The target is a bacterial DUF2313 domain-containing protein.

Target sequence: MKMKSMLKSMKMSKNEIPVDIVPLFEEVAQTYKGDECEEKFMIAMEEHLTKEQRFRLYEQNGSCSGTGYDKERKAFALEHADKPLGERLRLFTNTFRRTAVLNDDNTITVTFACNHGYYKHAPKGTFQFPKSIETYFERCAGGRLYEYQKALGIKLKIKSVDVSPLIENIINPVVFTFEIVS

Starting binder: MSKLKPENFEENIEALLKIYDKAPEDVKDEFEMYAHVMGSKYHFIQFSDGDEKEKEKEWKAVKKVFKKAMKLLKKYGDDDEVEELDDILYGR

All structures and outcomes here are computed rather than measured, so real binding may differ.

## Variant 1: F44W

Problem: Which way does F44W, in the binder's second helix, shift affinity?

Solution: Upward; predicted affinity rises. Tryptophan keeps phenylalanine's contact with target R97 and adds a hydrogen bond to the backbone of target T93. Its ring NH, a donor that phenylalanine lacks, plausibly explains the gain. This variant becomes the reference, the design that new mutations build on and are compared with.

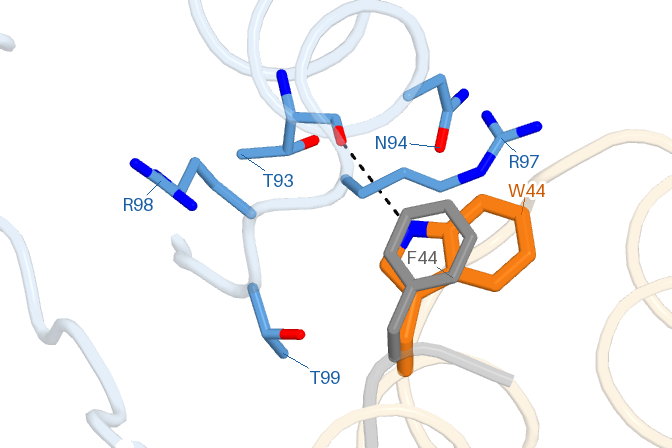
F44W beside target T93, N94 and R97–T99, with the old side chain gray, the new one orange and target residues blue. These views use one predicted model apiece and draw its polar contacts as dashes; the description keeps to bonds found in a majority of the models.

## Variant 2: W44E

Problem: With W44E at the same position, would the binder hold on more firmly?

Solution: No, far less firmly, the model predicts. Tryptophan engages target T93 and R97, whereas this variant cannot be placed reliably. A negative charge might seem a natural partner for arginine, but it apparently cannot replace the broad ring.

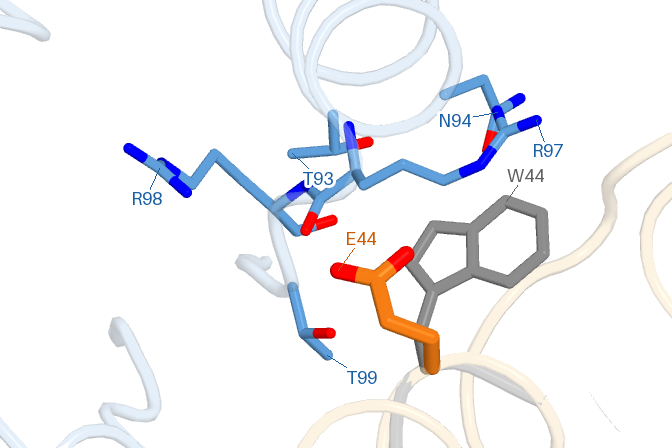
W44E laid onto the reference pose, near target T93, N94 and R97–T99.

## Variant 3: E25Q

Problem: Is E25Q, early in the second helix, neutral for binding?

Solution: Yes, it is predicted to be neutral. Glutamate has no consistent partner, and glutamine only grazes target F127. The charge seems to matter little at this edge of the interface, and the reference keeps E25.

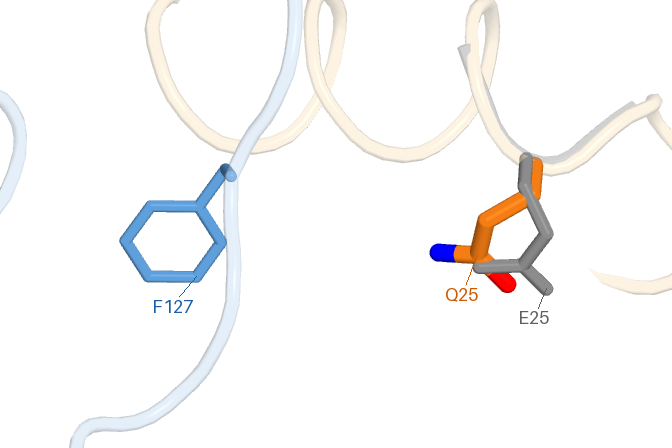
E25Q near target F127, with the old binder laid onto the new pose.

## Variant 4: H36F and W44R

Problem: How would H36F and W44R, both in the second helix, change the interaction?

Solution: They are expected to weaken it greatly. In the reference, binder H36 rests against target C114 and binder W44 against target T93 and R97; the variant has no dependable placement. Putting arginine beside target R97 may cause repulsion, but the two mutations' effects cannot be separated. Neither is kept.

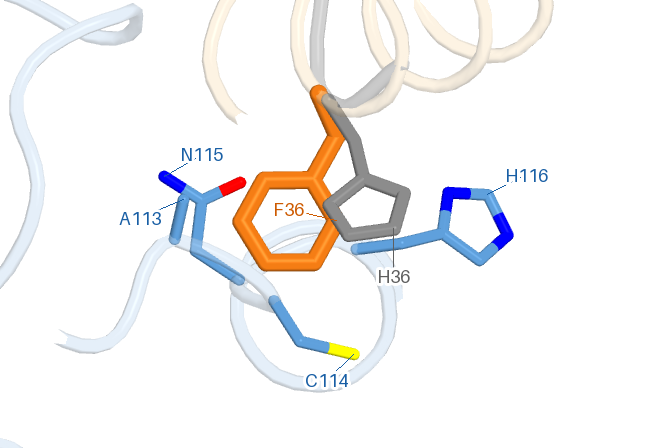
H36F laid onto the reference pose, near target A113–H116.

## Variant 5: E32S and H36L

Problem: Do E32S and H36L, along that same helix, make the binder less effective?

Solution: Yes, modelled binding is weaker. Binder E32 lies against target Y119 and I170, contacts the short serine loses. Leucine still meets target C114 as histidine does, and binder W44 gains contact with target T99. The lost packing at position 32 is a plausible cost, though neither mutation is tested alone. Both are dropped.

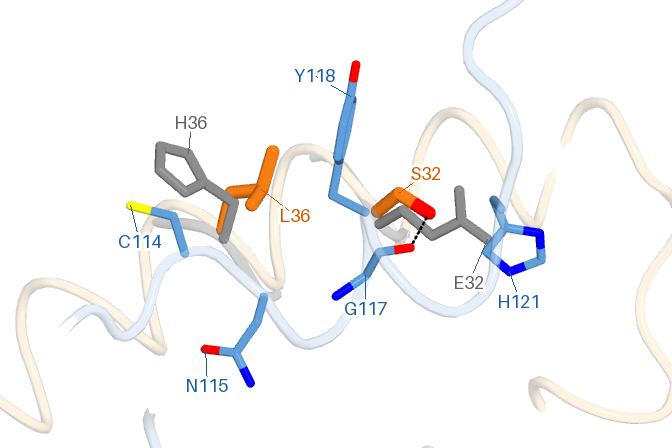
H36L and E32S near target C114, N115, G117, Y118 and H121, with the old binder laid onto the new pose.

## Variant 6: W44L

Problem: Is the W44L variant likely to gain or lose affinity?

Solution: It is predicted to lose affinity. Leucine is hydrophobic but has neither the donor that bonds to target T93 nor the flat face that meets R97. No clear binding arrangement emerges, suggesting that hydrophobicity alone is insufficient.

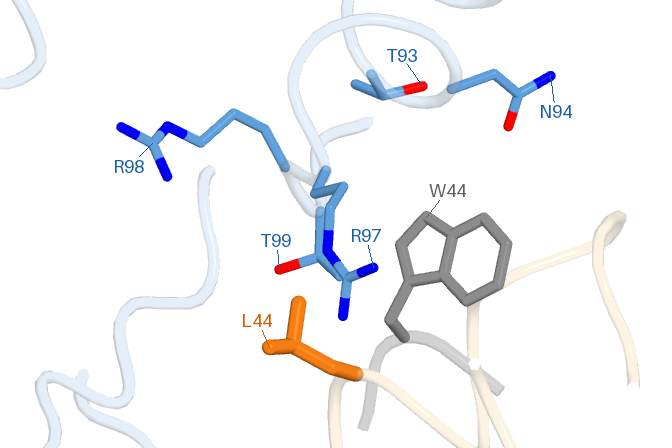
W44L beside target T93, N94 and R97–T99.

## Variant 7: D29Q

Problem: In which direction does D29Q, in the second helix, move affinity?

Solution: Neither; computed affinity is about the same. Aspartate makes no lasting contact, and the longer glutamine merely brushes target G125 and Q128, probably too lightly to matter. The reference keeps D29.

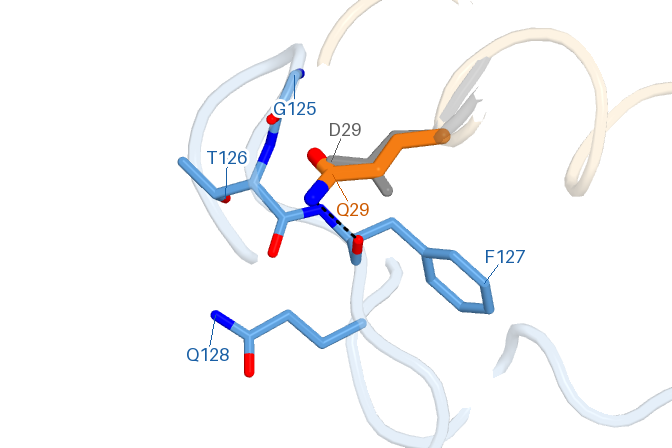
D29Q near target G125–Q128, with the old binder laid onto the new pose.

## Variant 8: E25Y

Problem: Would E25Y give the binder a firmer hold?

Solution: No, the predicted hold is about as firm as before. Unlike glutamate, tyrosine settles against target K124 and G125, but added contact at this edge evidently need not add affinity. The mutation is not kept.

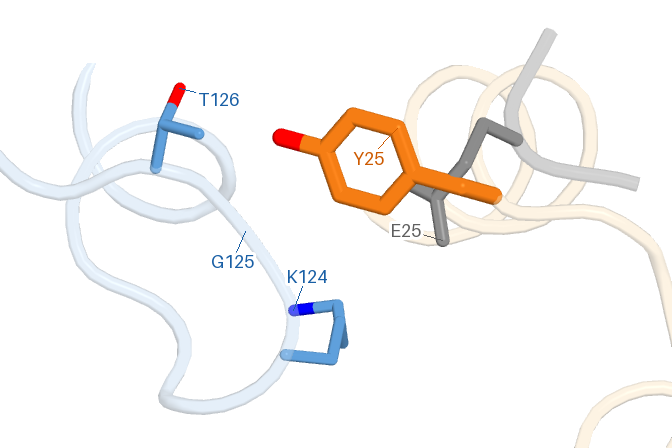
E25Y beside target K124, G125 and T126.

## Variant 9: E14H

Problem: Is E14H, in the first helix, a neutral change?

Solution: No, it is predicted to be detrimental. Glutamate hydrogen-bonds to target N169, which histidine hardly reaches. The flexible carboxylate probably suits that amide better than a rigid ring does, and E14 stays.

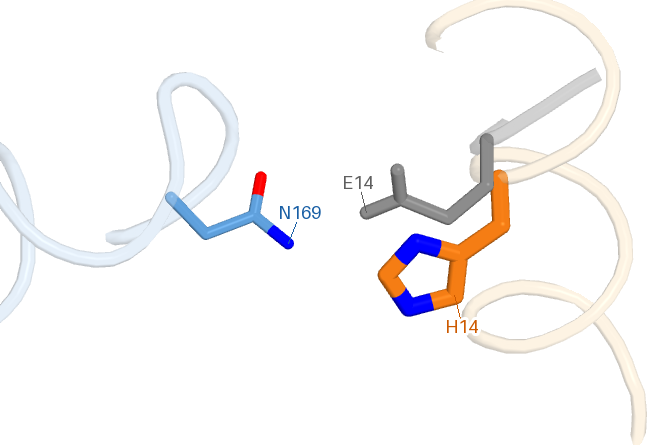
E14H beside target N169.

## Variant 10: W44Q

Problem: What would W44Q do to the interaction?

Solution: It would weaken it, according to the model. Tryptophan's contacts with target T93 and R97 give way to an uncertain placement. Glutamine can also donate hydrogen bonds, so a donor without the large ring seems inadequate.

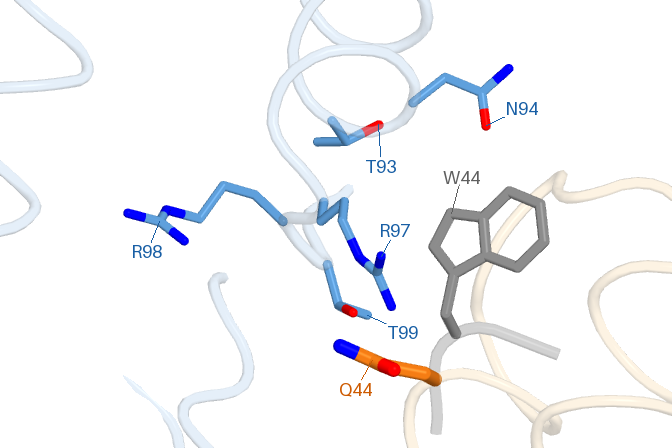
W44Q beside target T93, N94 and R97–T99.

## Variant 11: H36Q and D51N

Problem: Do H36Q in the second helix and D51N in the following loop make the binder less effective?

Solution: No, it is predicted to bind more effectively. Where histidine leans on target C114, glutamine nestles against target A113, N115 and H116 and hydrogen-bonds to the backbone of C114 and N115. A flexible amide is well suited to a loop's exposed backbone.

Binder position 51 has no stable contact before or after. That points toward H36Q, but no variant isolates it. Both mutations enter the reference.

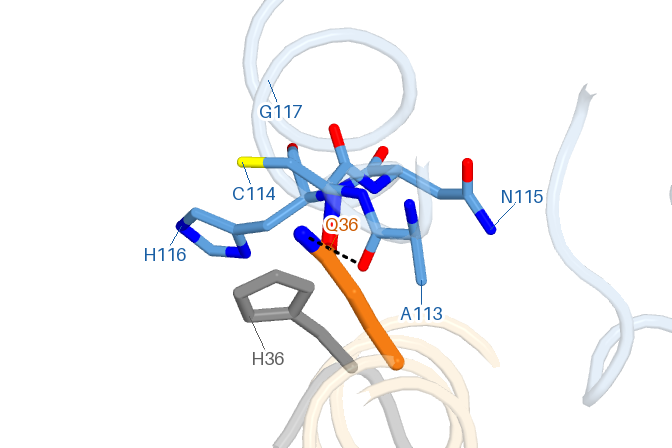
H36Q beside target A113–G117.

## Variant 12: W44Y

Problem: Should W44Y be expected to gain or lose affinity?

Solution: A large loss is expected. In the current reference, tryptophan touches target N94, R97 and R98 and bonds to the T93 backbone. Tyrosine retains only R97, the binder shifts, and binder D49 loses its backbone hydrogen bond to target N94. Although tyrosine is both aromatic and a donor, its shape probably puts that donor in the wrong place. W44 stays.

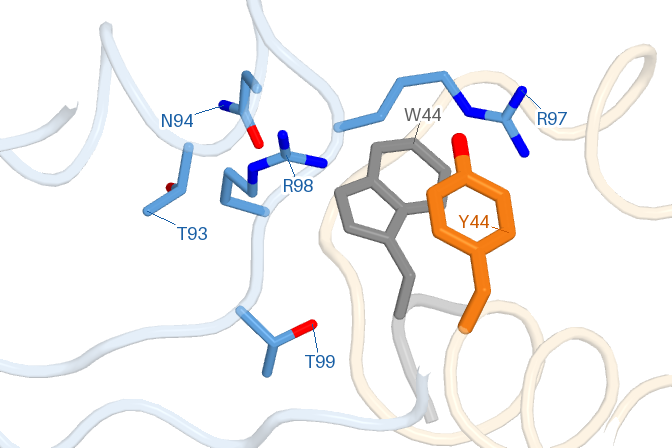
W44Y beside target T93, N94 and R97–T99.

## Variant 13: L17V

Problem: Which way does L17V, in the first helix, push affinity?

Solution: Upward, in the prediction. Leucine sits against target I170, while the smaller valine only skims it, so the contacts do not explain the gain. V17 joins the reference.

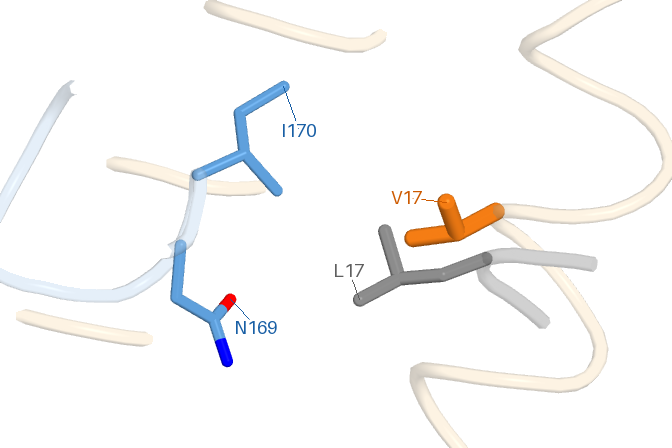
L17V beside target N169 and I170.

## Variant 14: K41Y

Problem: With K41Y in its second helix, would the binder grip more tightly?

Solution: No, its modelled grip is far weaker. Neither lysine nor tyrosine consistently touches the target, so direct contacts offer no explanation. The reference keeps K41.

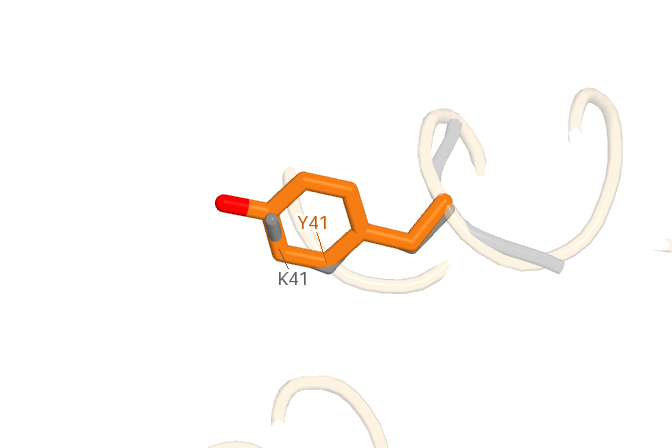
K41Y, with no target residue close enough to draw.

## Variant 15: S48I

Problem: Is S48I, in the loop after the second helix, neutral for binding?

Solution: No, it is predicted to be beneficial. Serine scarcely meets target N94, whereas isoleucine presses against both T93 and N94. Binder F47 also gains contact with target T93 and T99, and binder D29 with target H121, although binder E54 loses its packing against target R97. The larger nonpolar side chain may fill space beside the target helix and help seat its neighbours. I48 is carried forward.

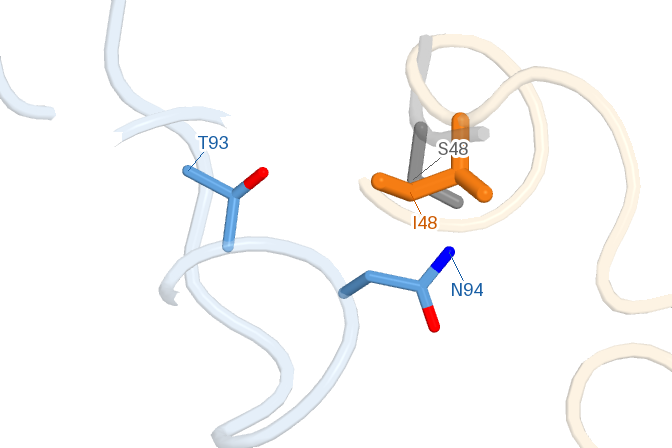
S48I beside target T93 and N94.

## Variant 16: H43Q

Problem: How would H43Q, in the second helix, affect the interaction?

Solution: It is expected to weaken it sharply. Histidine hydrogen-bonds to target N172 and the backbone of I171 while resting on P173. Glutamine keeps only the P173 contact, suggesting that the ring positions its polar atoms in a way the amide cannot. H43 stays.

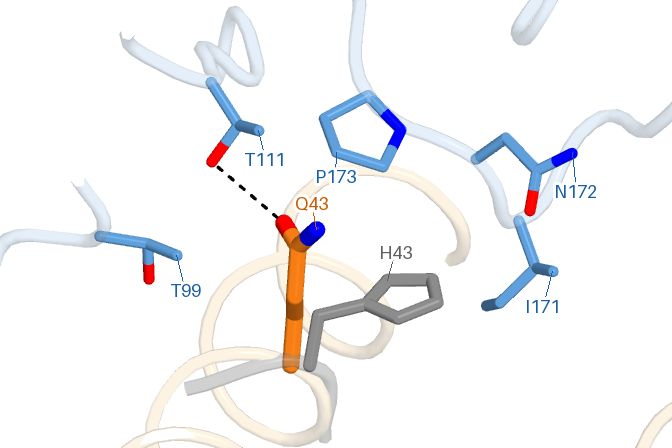
H43Q beside target T99, T111 and I171–P173.

## Variant 17: G39W

Problem: Does G39W, midway along the second helix, make binding less effective?

Solution: Yes, much less effective in the model. Glycine lightly touches target I171. Tryptophan makes fuller contact, but the binder moves: its F9 and I13 leave target I171, and its Y20 leaves target I170. The bulky ring probably wedges the first helix away, and G39 is retained.

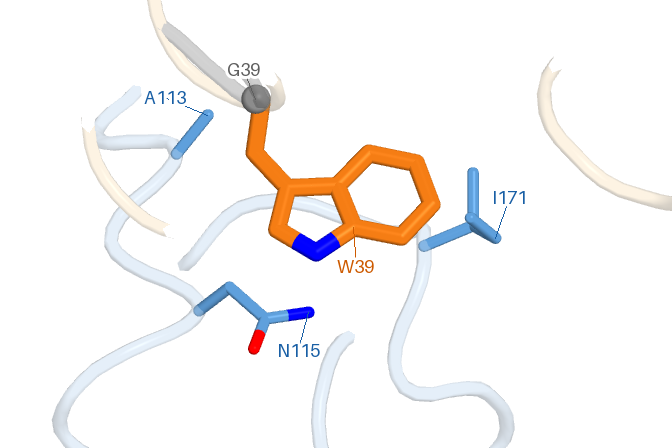
G39W near target A113, N115 and I171, with the old binder laid onto the new pose.

## Variant 18: H43N

Problem: Is H43N likely to raise or lower affinity?

Solution: It lowers predicted affinity. Asparagine keeps contact with target P173 but loses the hydrogen bonds to I171 and N172. Binder M33 also leaves target N115 and H116, and binder Q36 loses its bond to the target N172 backbone. Again an amide seems unable to reproduce histidine's geometry, and the reference stands.

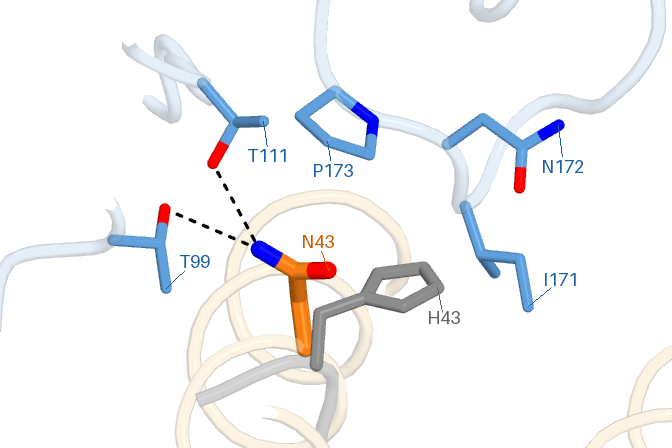
H43N beside target T99, T111 and I171–P173.

## What this target wants

The best design is variant 15, carrying L17V, H36Q, F44W, S48I and D51N. It is predicted to bind far better than the starting binder, with a confidently modelled interface.

Final binder: MSKLKPENFEENIEALVKIYDKAPEDVKDEFEMYAQVMGSKYHWIQFIDGNEKEKEKEWKAVKKVFKKAMKLLKKYGDDDEVEELDDILYGR

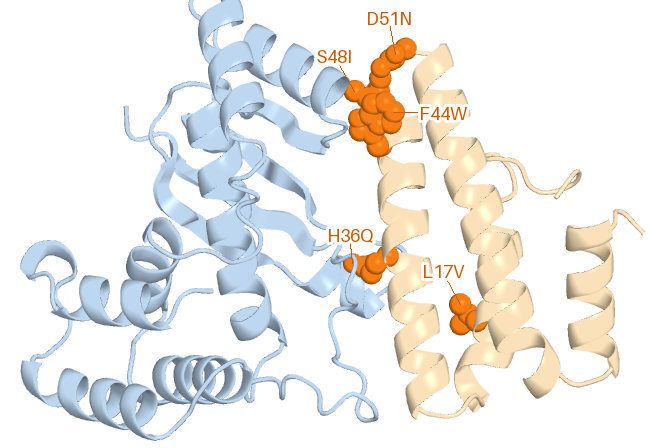
The final complex, with the target pale blue, the binder pale orange and the mutated side chains as orange spheres.

The predictions favor an interface carried by the binder's second helix. Position 44 wants tryptophan, whose broad ring meets target N94, R97 and R98, with hydrogen bonds to the nearby backbone. Position 43 prefers histidine, bonding to target I171 and N172. Glutamine at 36 looks well matched to the target backbone around C114, though it arrives together with binder N51, which bonds to target N94 in the final model.

Around these, the predictions favor isoleucine at 48 against target T93 and N94, valine at 17, and glutamate at 14. In the final model, binder F9, I13, Y20 and E32 help cover target I170 and I171, while binder E54 and E58 form salt bridges with target R97.

The predictions argue against smaller or charged residues at 44, amides at 43, a bulky ring at 39 and tyrosine at 41. The mutations tried at the peripheral positions 25 and 29 offer no predicted gain.